The target is a DsrE family protein from Thiomicrospira, possibly a single domain of it. The site spans helices, strands and loops, and mixes acidic side chains with hydrophobic patches.

Target sequence: MSRFIKMVVYLSLMLAGSALASPSLHPQVANWIETNQAPAGVVLELLSREANFVENRTSYIQHQVTALKQAFAELDVVIISHGRELEAFSKSFSRQPYQQAFEQMHQQGVTVHVCEVVAGRVNKTIDDFPSFIDVAPSGTAQLNDYKKLGYSVIRVP

Starting 90-residue minibinder: SKKEKLIKLIGELISKLNPLEDFDNLTVAERKKLKQKVFKAAVKVYDFLKKNGFKSIKKAKQIFKVVKKALKTKNPKDYKKYYKELVKIL

Computed backbone of the complex, before any changes:
């Protein structure tokens, strides 16, 4: 009797957790988790002209990272910002709550790359970004290197 | 030969890693640039091992795992440890 009750409670908690519609997972992230098939690594790609894109997507990005790292503890997840949204990572915004979120993800092993070429177009240099931000000479080349390593690319919508 | 090419690529990786042992004497910008050079050298080693069908694809993954630790560490003393770990895999 108690074994069956424990099984029913455990199953109900699993179903309730799944039914509590968390912020939307990207379909491919959901698929990897549902099938328990880890990719070789994940790149979350930021490329947008939307005002405040980084701030507006911080919760979505954190949710993807948290879900992936919970399902696959050793999975490498990296972020590449190579559109004009990259300015949001500069020291000018270091006090913004969203920057603290990305620093926390970096402390969990997530590398954040910013494209030096696009940064130059908004008059930013490598010294304009906090120490936890990696400034890649080319965001496209960085992305291609991760693809060579077998990483899957998810464009943040 | 393939062995000579591999030794050269590993030597280039090690040569990019060594300057990071003195990172207390590097600016933040210098550290970022060196870490980028290490990453690119590691990608070359990985790609070469993968393309040449060496039984050491597991070694390629091990090497890159150590390189990721080296790129993420905040303690300069860890670079010497990671250099030793790389040598043991080779």
């Amino acid at each position: 009797m108690s074994r069956f009750i424990k099984m029913v409670v455990y199953l109900s908690l699993m179903l309730a957790g799944s039914a509590l519609a968390s912020p939307s997972l990207h379909p491919q992230v959901a698929n990897w988790i549902e099938t328990n098939q880890a990719p070789a690594g994940v790149v979350l790609e930021l490329l947008s002209r939307e005002a405040n894109f980084v701030e507006n997507r911080t919760s979505y990005i954190q949710h993807q990272v948290t879900a992936l790292k919970q399902a696959f503890a050793e999975l490498d997840v990296v972020i590449i910002s190579h559109g004009r949204e990259l300015e949001a990572f500069s020291k000018s915004f270091s006090r913004q709550p969203y920057q603290q979120a990305f620093e926390q993800m970096h402390q969990q092993g997530v590398t954040v790359h910013v494209c030096e070429v696009v940064a130059g177009r908004v008059n930013k240099t490598i010294d304009d970004f906090p120490s936890f931000i990696d400034v890649a000479p080319s965001g496209t080349a960085q992305l291609n290197d991760y693809k060579k390593l077998g990483y899957s690319v998810i464009r943040v919508p | 030969s393939k062995k000579e090419k591999l030794i050269k690529l590993i030597g280039e990786l090690i040569s990019k890693l060594n300057p990071l042992e003195d990172f207390d004497n590097l600016t933040v910008a210098e550290r970022k640039k060196l870490k980028q050079k290490v990453f690119k050298a590691a990608v070359k080693v990985y790609d070469f091992l993968k393309k040449n069908g060496f039984k050491s694809i597991k070694k390629a993954k091990q090497i890159f795992k150590v390189v990721k630790k080296a790129l993420k560490t905040k303690n300069p003393k860890d670079y010497k440890k990671y250099y030793k770990e790389l040598v043991k895999i080779l």

All structures and outcomes here are computed, and none has been checked by experiment. Every mutation is in the binder, and each mutant is compared with the running best, initially the starting design.

Is V28D tolerated without loss of affinity?

Result: Yes, and predicted affinity even improves. Both side chains at this helix 2 position rest against target S131, so the contacts do not explain the gain, though aspartate may suit a polar neighbor better. V28D enters the running best.

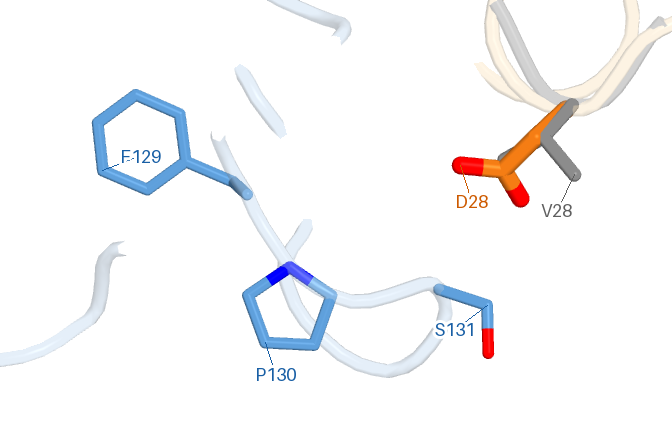
V28D near target F129, P130 and S131, with the old side chain gray, the new one orange and target residues blue. In every panel, a dashed line is a polar contact in that particular model; some don't hold up in repeat predictions, and the text doesn't count them.

Would D28Q, V43N and K74N together be a step backward?

Result: Yes, predicted binding worsens sharply, and the binder cannot be placed reliably. Before mutation, V43 in helix 2 lies against target D145 and L149, while the loop residue K74 pairs with target D76. Losing hydrophobic contact, that salt bridge or the helpful D28 could each contribute.

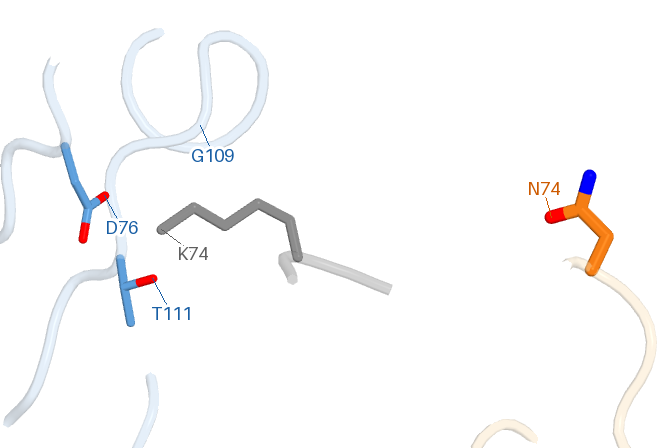
K74N, overlaid on the earlier pose, near target D76, G109 and T111.

Do Q36T, T73S and K74D improve complementarity with the target?

Result: No, modelled binding worsens. In helix 2, Q36 hydrogen-bonds to target D134 and Q142, whereas the shorter threonine meets only target P137. D74 also gives up the lysine's contacts, and loop position 73 has no steady partner either way.

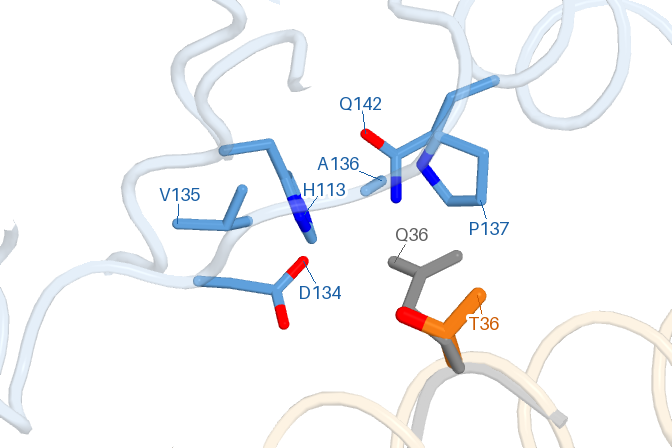
Q36T near target D134, P137 and Q142.

True or false: L49V strengthens binding.

Result: False; predicted binding is essentially unchanged. Neither side chain at this helix 2 position keeps contact with the target, which probably explains the indifference. L49 stays.

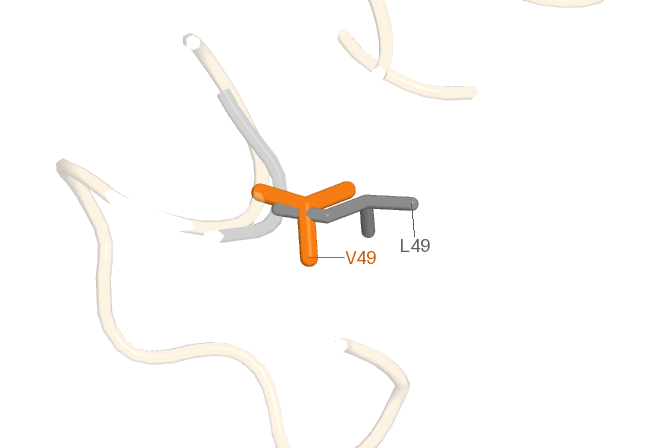
L49V, with no target residue close enough to draw.

Does the L71M variant represent an improvement?

Result: No, a predicted regression. L71 in helix 3 leans on target L149, and methionine does not hold that contact. A branched leucine may fit there better than a flexible chain.

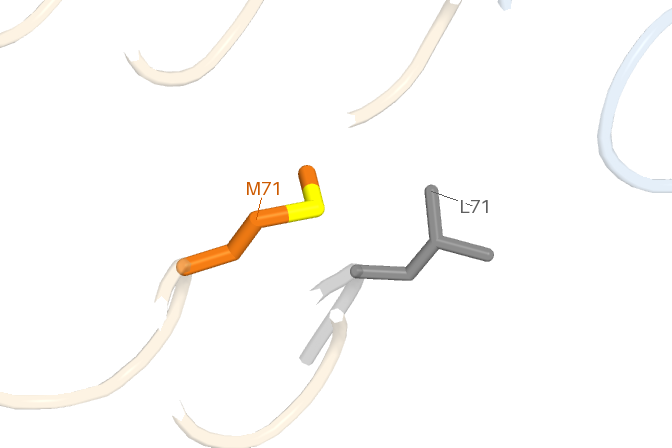
L71M, with the old binder overlaid on the new pose and no target residue close enough to draw.

Explain briefly how K33L, Q36E and F39W change binding.

Result: They severely erode predicted binding, leaving no trustworthy pose. All lie in helix 2. Glutamate may be repelled by target D134, and tryptophan may crowd the space F39 fills against target D145, Y146 and L149. Their effects cannot be separated from replacing K33 beside target I126.

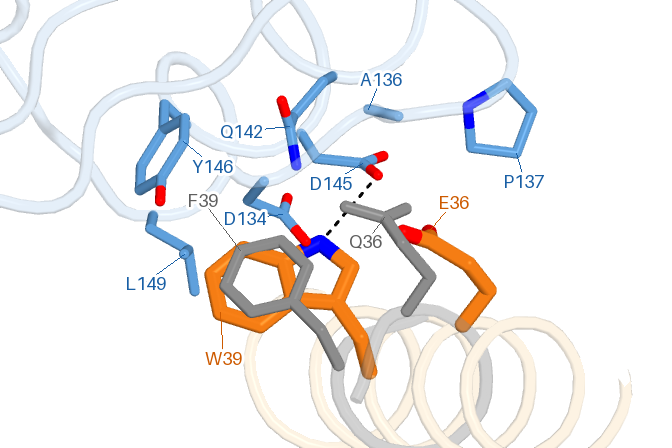
Q36E and F39W near target D134, Q142, Y146 and L149.

Is Y46L tolerated without loss of affinity?

Result: Yes, predicted affinity is about the same. Leucine preserves this helix 2 contact with target L149, suggesting that the aromatic ring is dispensable, although binder F39 trades target L149 for Q142. The running best keeps Y46.

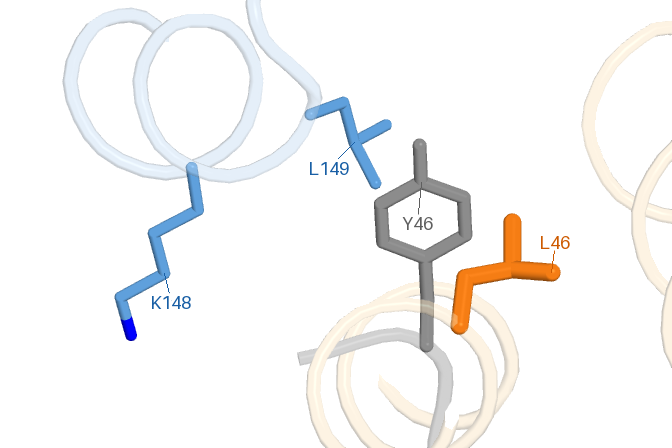
Y46L near target K148 and L149.

Would Q36E, F39L and K74D be a step backward?

Result: Yes, predicted binding is far worse, with no dependable placement. Two new acids sit where the binder previously engaged target D134 and D76, and leucine offers less surface than the F39 ring. Any of these could matter.

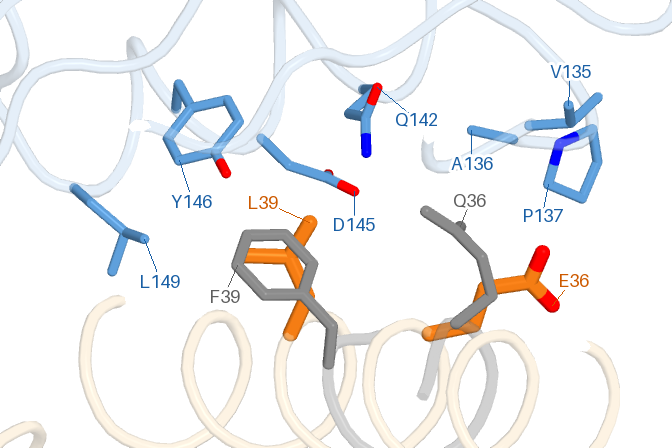
Q36E and F39L near target P137, Q142, Y146 and L149.

Do K40S, Y46W and L71F improve complementarity?

Result: No, modelled binding falls steeply and the pose becomes uncertain. Serine cannot reproduce the salt bridge from K40 in helix 2 to target D145. Two enlarged side chains may also crowd target L149.

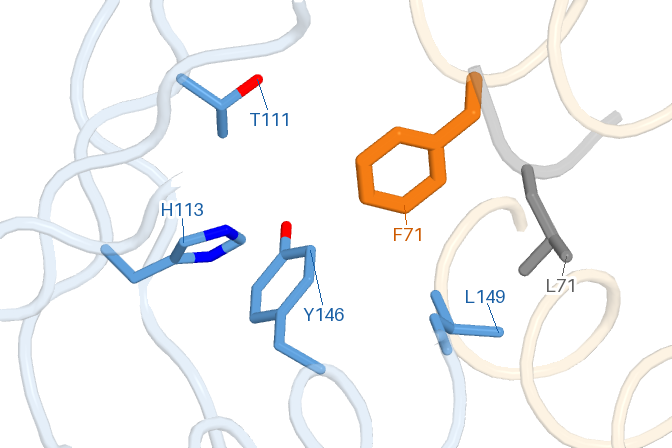
L71F, overlaid on the earlier pose, near target T111, H113, Y146 and L149.

True or false: Q36S, K40R and Y46F strengthen binding.

Result: False; predicted binding gets much weaker. R40 still pairs with target D145, and F46 still meets target L149. S36, however, loses the hydrogen bonds to target D134 and Q142, making it the likeliest cause.

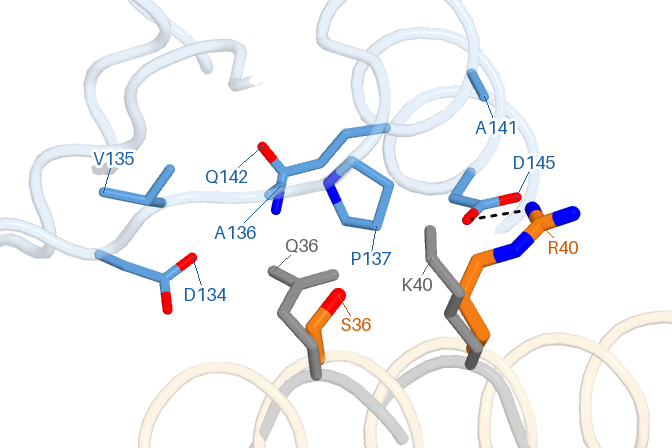
Q36S and K40R near target D134, P137, Q142 and D145.

Does the K32M variant represent an improvement?

Result: No, a large predicted regression. From helix 2, K32 hydrogen-bonds to the backbone of target F129, P130 and I133. Methionine fits against target I126, I133, D134 and V135 but cannot donate those bonds. This loop appears to need lysine's charged tip to satisfy its carbonyl oxygens.

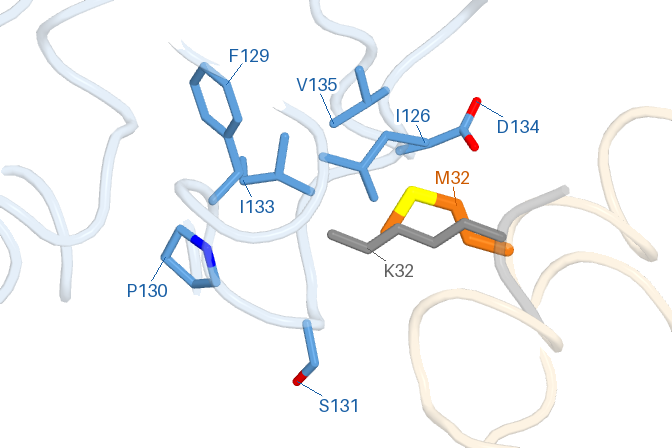
K32M near target I126, F129, P130 and I133.

Explain briefly how D28V, Q36S and G53K change binding.

Result: They greatly erode predicted binding. D28V undoes the earlier gain, S36 only grazes target P137, and loop position 53 has no steady target contact. Binder A29 and K32 also leave target I126, suggesting that this end of helix 2 loosens.

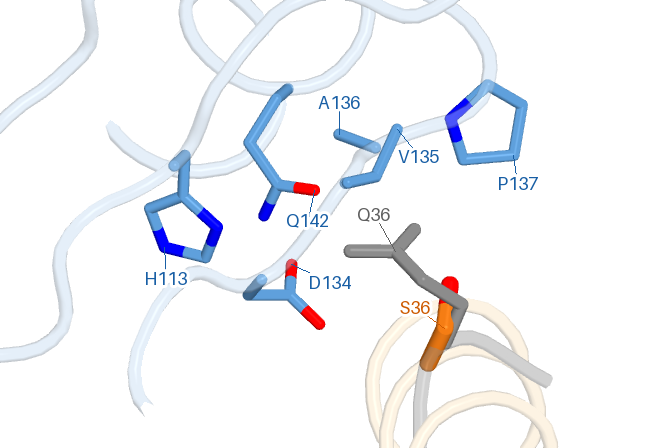
Q36S near target D134, P137 and Q142.

Is A29V tolerated without loss of affinity?

Result: Yes, with predicted affinity essentially unchanged. Valine keeps this helix 2 contact with target I126 and reaches target D127, but offers that acid no hydrogen bond. It is not carried forward.

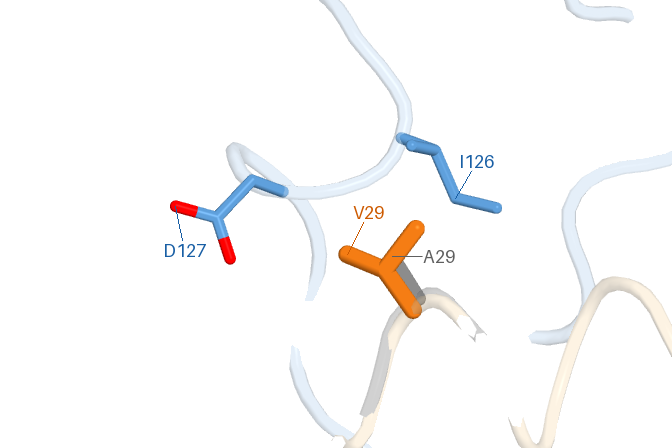
A29V near target I126 and D127.

Would A29S, K33R and K74D be a step backward?

Result: No, a predicted step forward. S29 hydrogen-bonds to target D127 and R33 forms a salt bridge with target E116, while both stay against target I126. These additions plausibly outweigh position 74 losing target D76, G109 and T111. All three mutations join the running best.

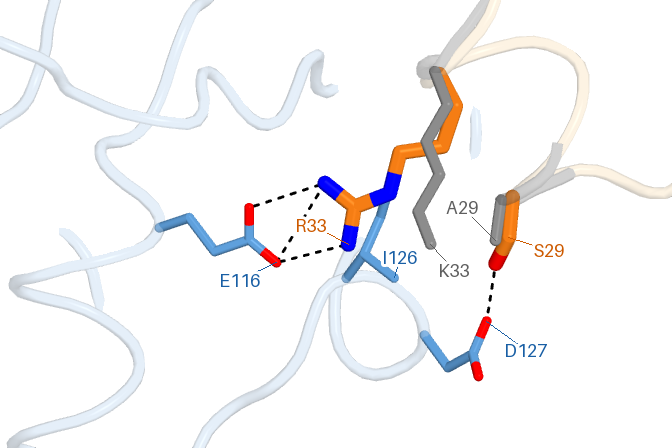
A29S and K33R near target E116, I126 and D127.

Do S29T, Q36N and K72Y improve complementarity?

Result: No, modelled binding worsens. T29 keeps the bond to target D127, but N36 exchanges glutamine's hydrogen bonds for one to the backbone of target V135. In helix 3, Y72 settles against target T111, H113 and D134, giving up lysine's bonds to target D76 and G109. Either exchange could be costly.

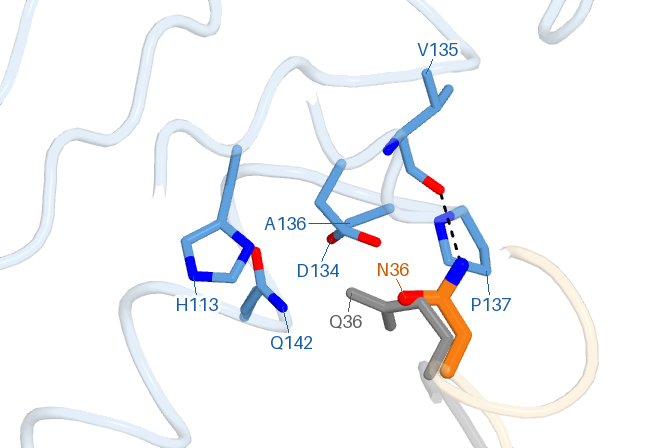
Q36N near target D134, V135, P137 and Q142.

True or false: R33N strengthens binding.

Result: False; predicted binding gets weaker. The short, neutral asparagine loses the salt bridge to target E116 and hardly reaches target I126. Binder K68 also loses its salt bridge to target D76. Position 33 appears to benefit from length and positive charge.

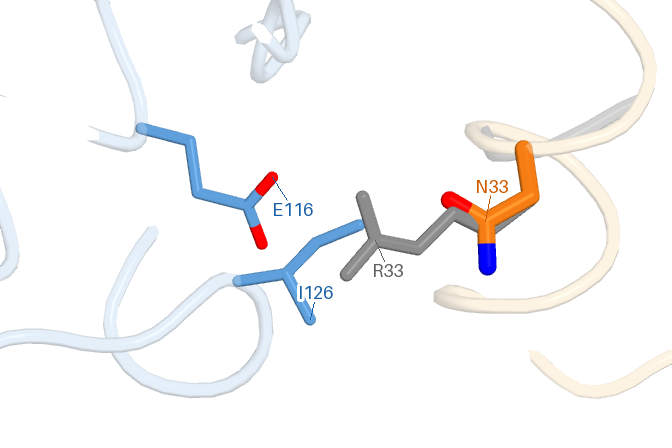
R33N near target E116 and I126.

Does the variant with F39M, K40I and Y46R represent an improvement?

Result: No, a large predicted regression, without a credible pose. It removes the F39 ring from target Y146 and L149, takes away a positive charge near target D145, and puts one where Y46 meets target L149. No single cause can be assigned.

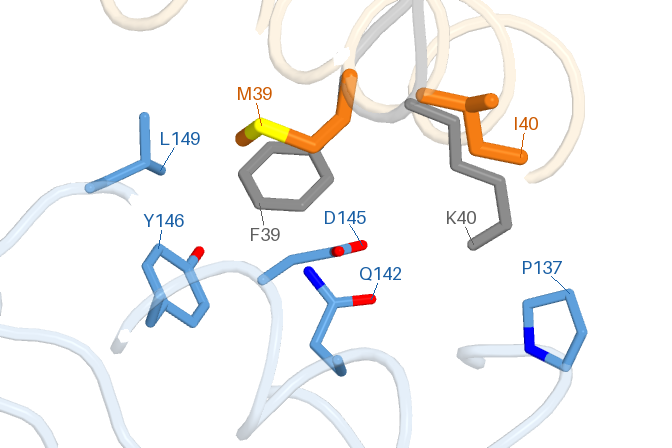
F39M and K40I, overlaid on the earlier pose, near target P137, D145, Y146 and L149.

Explain briefly how Y46F, K65Y and V66K change binding.

Result: They boost predicted binding. F46 keeps the contact with target L149. In helix 3, Y65 hydrogen-bonds to target E74, which K65 only brushes in the running best, and binder F64 gains contact with target Y151. Position 66 remains without a steady partner. The new contacts may explain the gain, though no mutation is isolated. All three are kept.

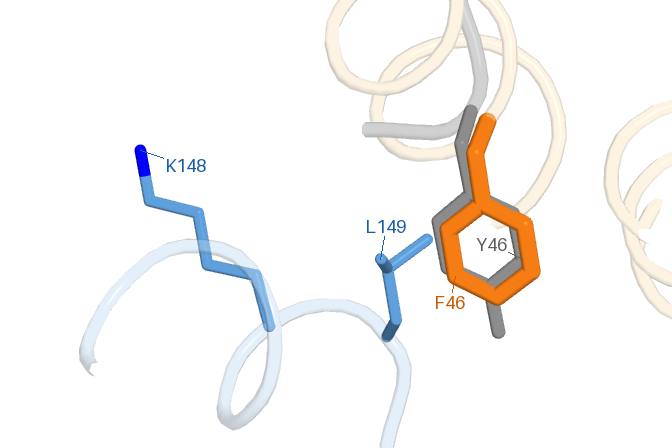
Y46F near target K148 and L149.

This last mutant is the overall best, carrying V28D, A29S, K33R, Y46F, K65Y, V66K and K74D. Its modelled interface is confident, and it is predicted to bind far better than the starting design.

Final sequence: SKKEKLIKLIGELISKLNPLEDFDNLTDSERKRLKQKVFKAAVKVFDFLKKNGFKSIKKAKQIFYKVKKALKTDNPKDYKKYYKELVKIL

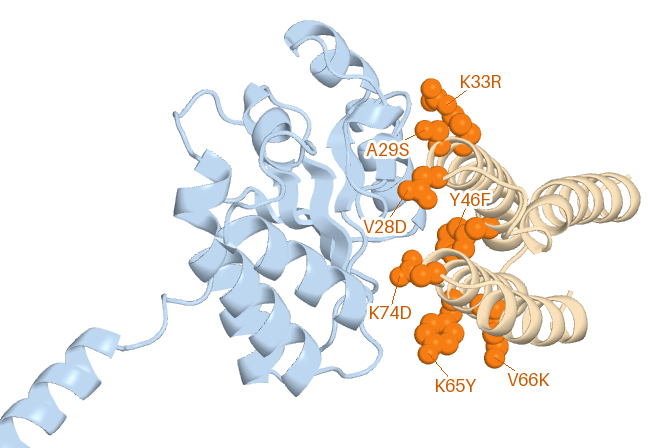
The final complex, with the target pale blue, the binder pale orange and side chains that differ from the start as orange spheres.

For this target, the predictions favor an interface carried mainly by helix 2. Binder K32 supplies a charged donor to the target's loop backbone, and Q36 a long, neutral amide for target D134 and Q142. Every mutant altering Q36 fares worse, though always with other mutations present. Around these, the models favor aspartate at binder position 28, a small hydroxyl at 29 for target D127, and long positive side chains at 33 and 40 for target E116 and D145.

Target L149 appears to want moderate hydrophobic cover, from binder F39, F64, L71 and position 46, where tyrosine, leucine and phenylalanine all fit. In helix 3, binder Y65 bonds to target E74, and binder K68 and K72 pair with target D76, while the lysine at binder position 74 seems expendable.

The predictions argue against methionine at binder positions 32 and 71 and asparagine at 33. Less certainly, they discourage short or acidic side chains at 36, replacing F39, removing the charge at 40, and crowding target L149 with larger rings.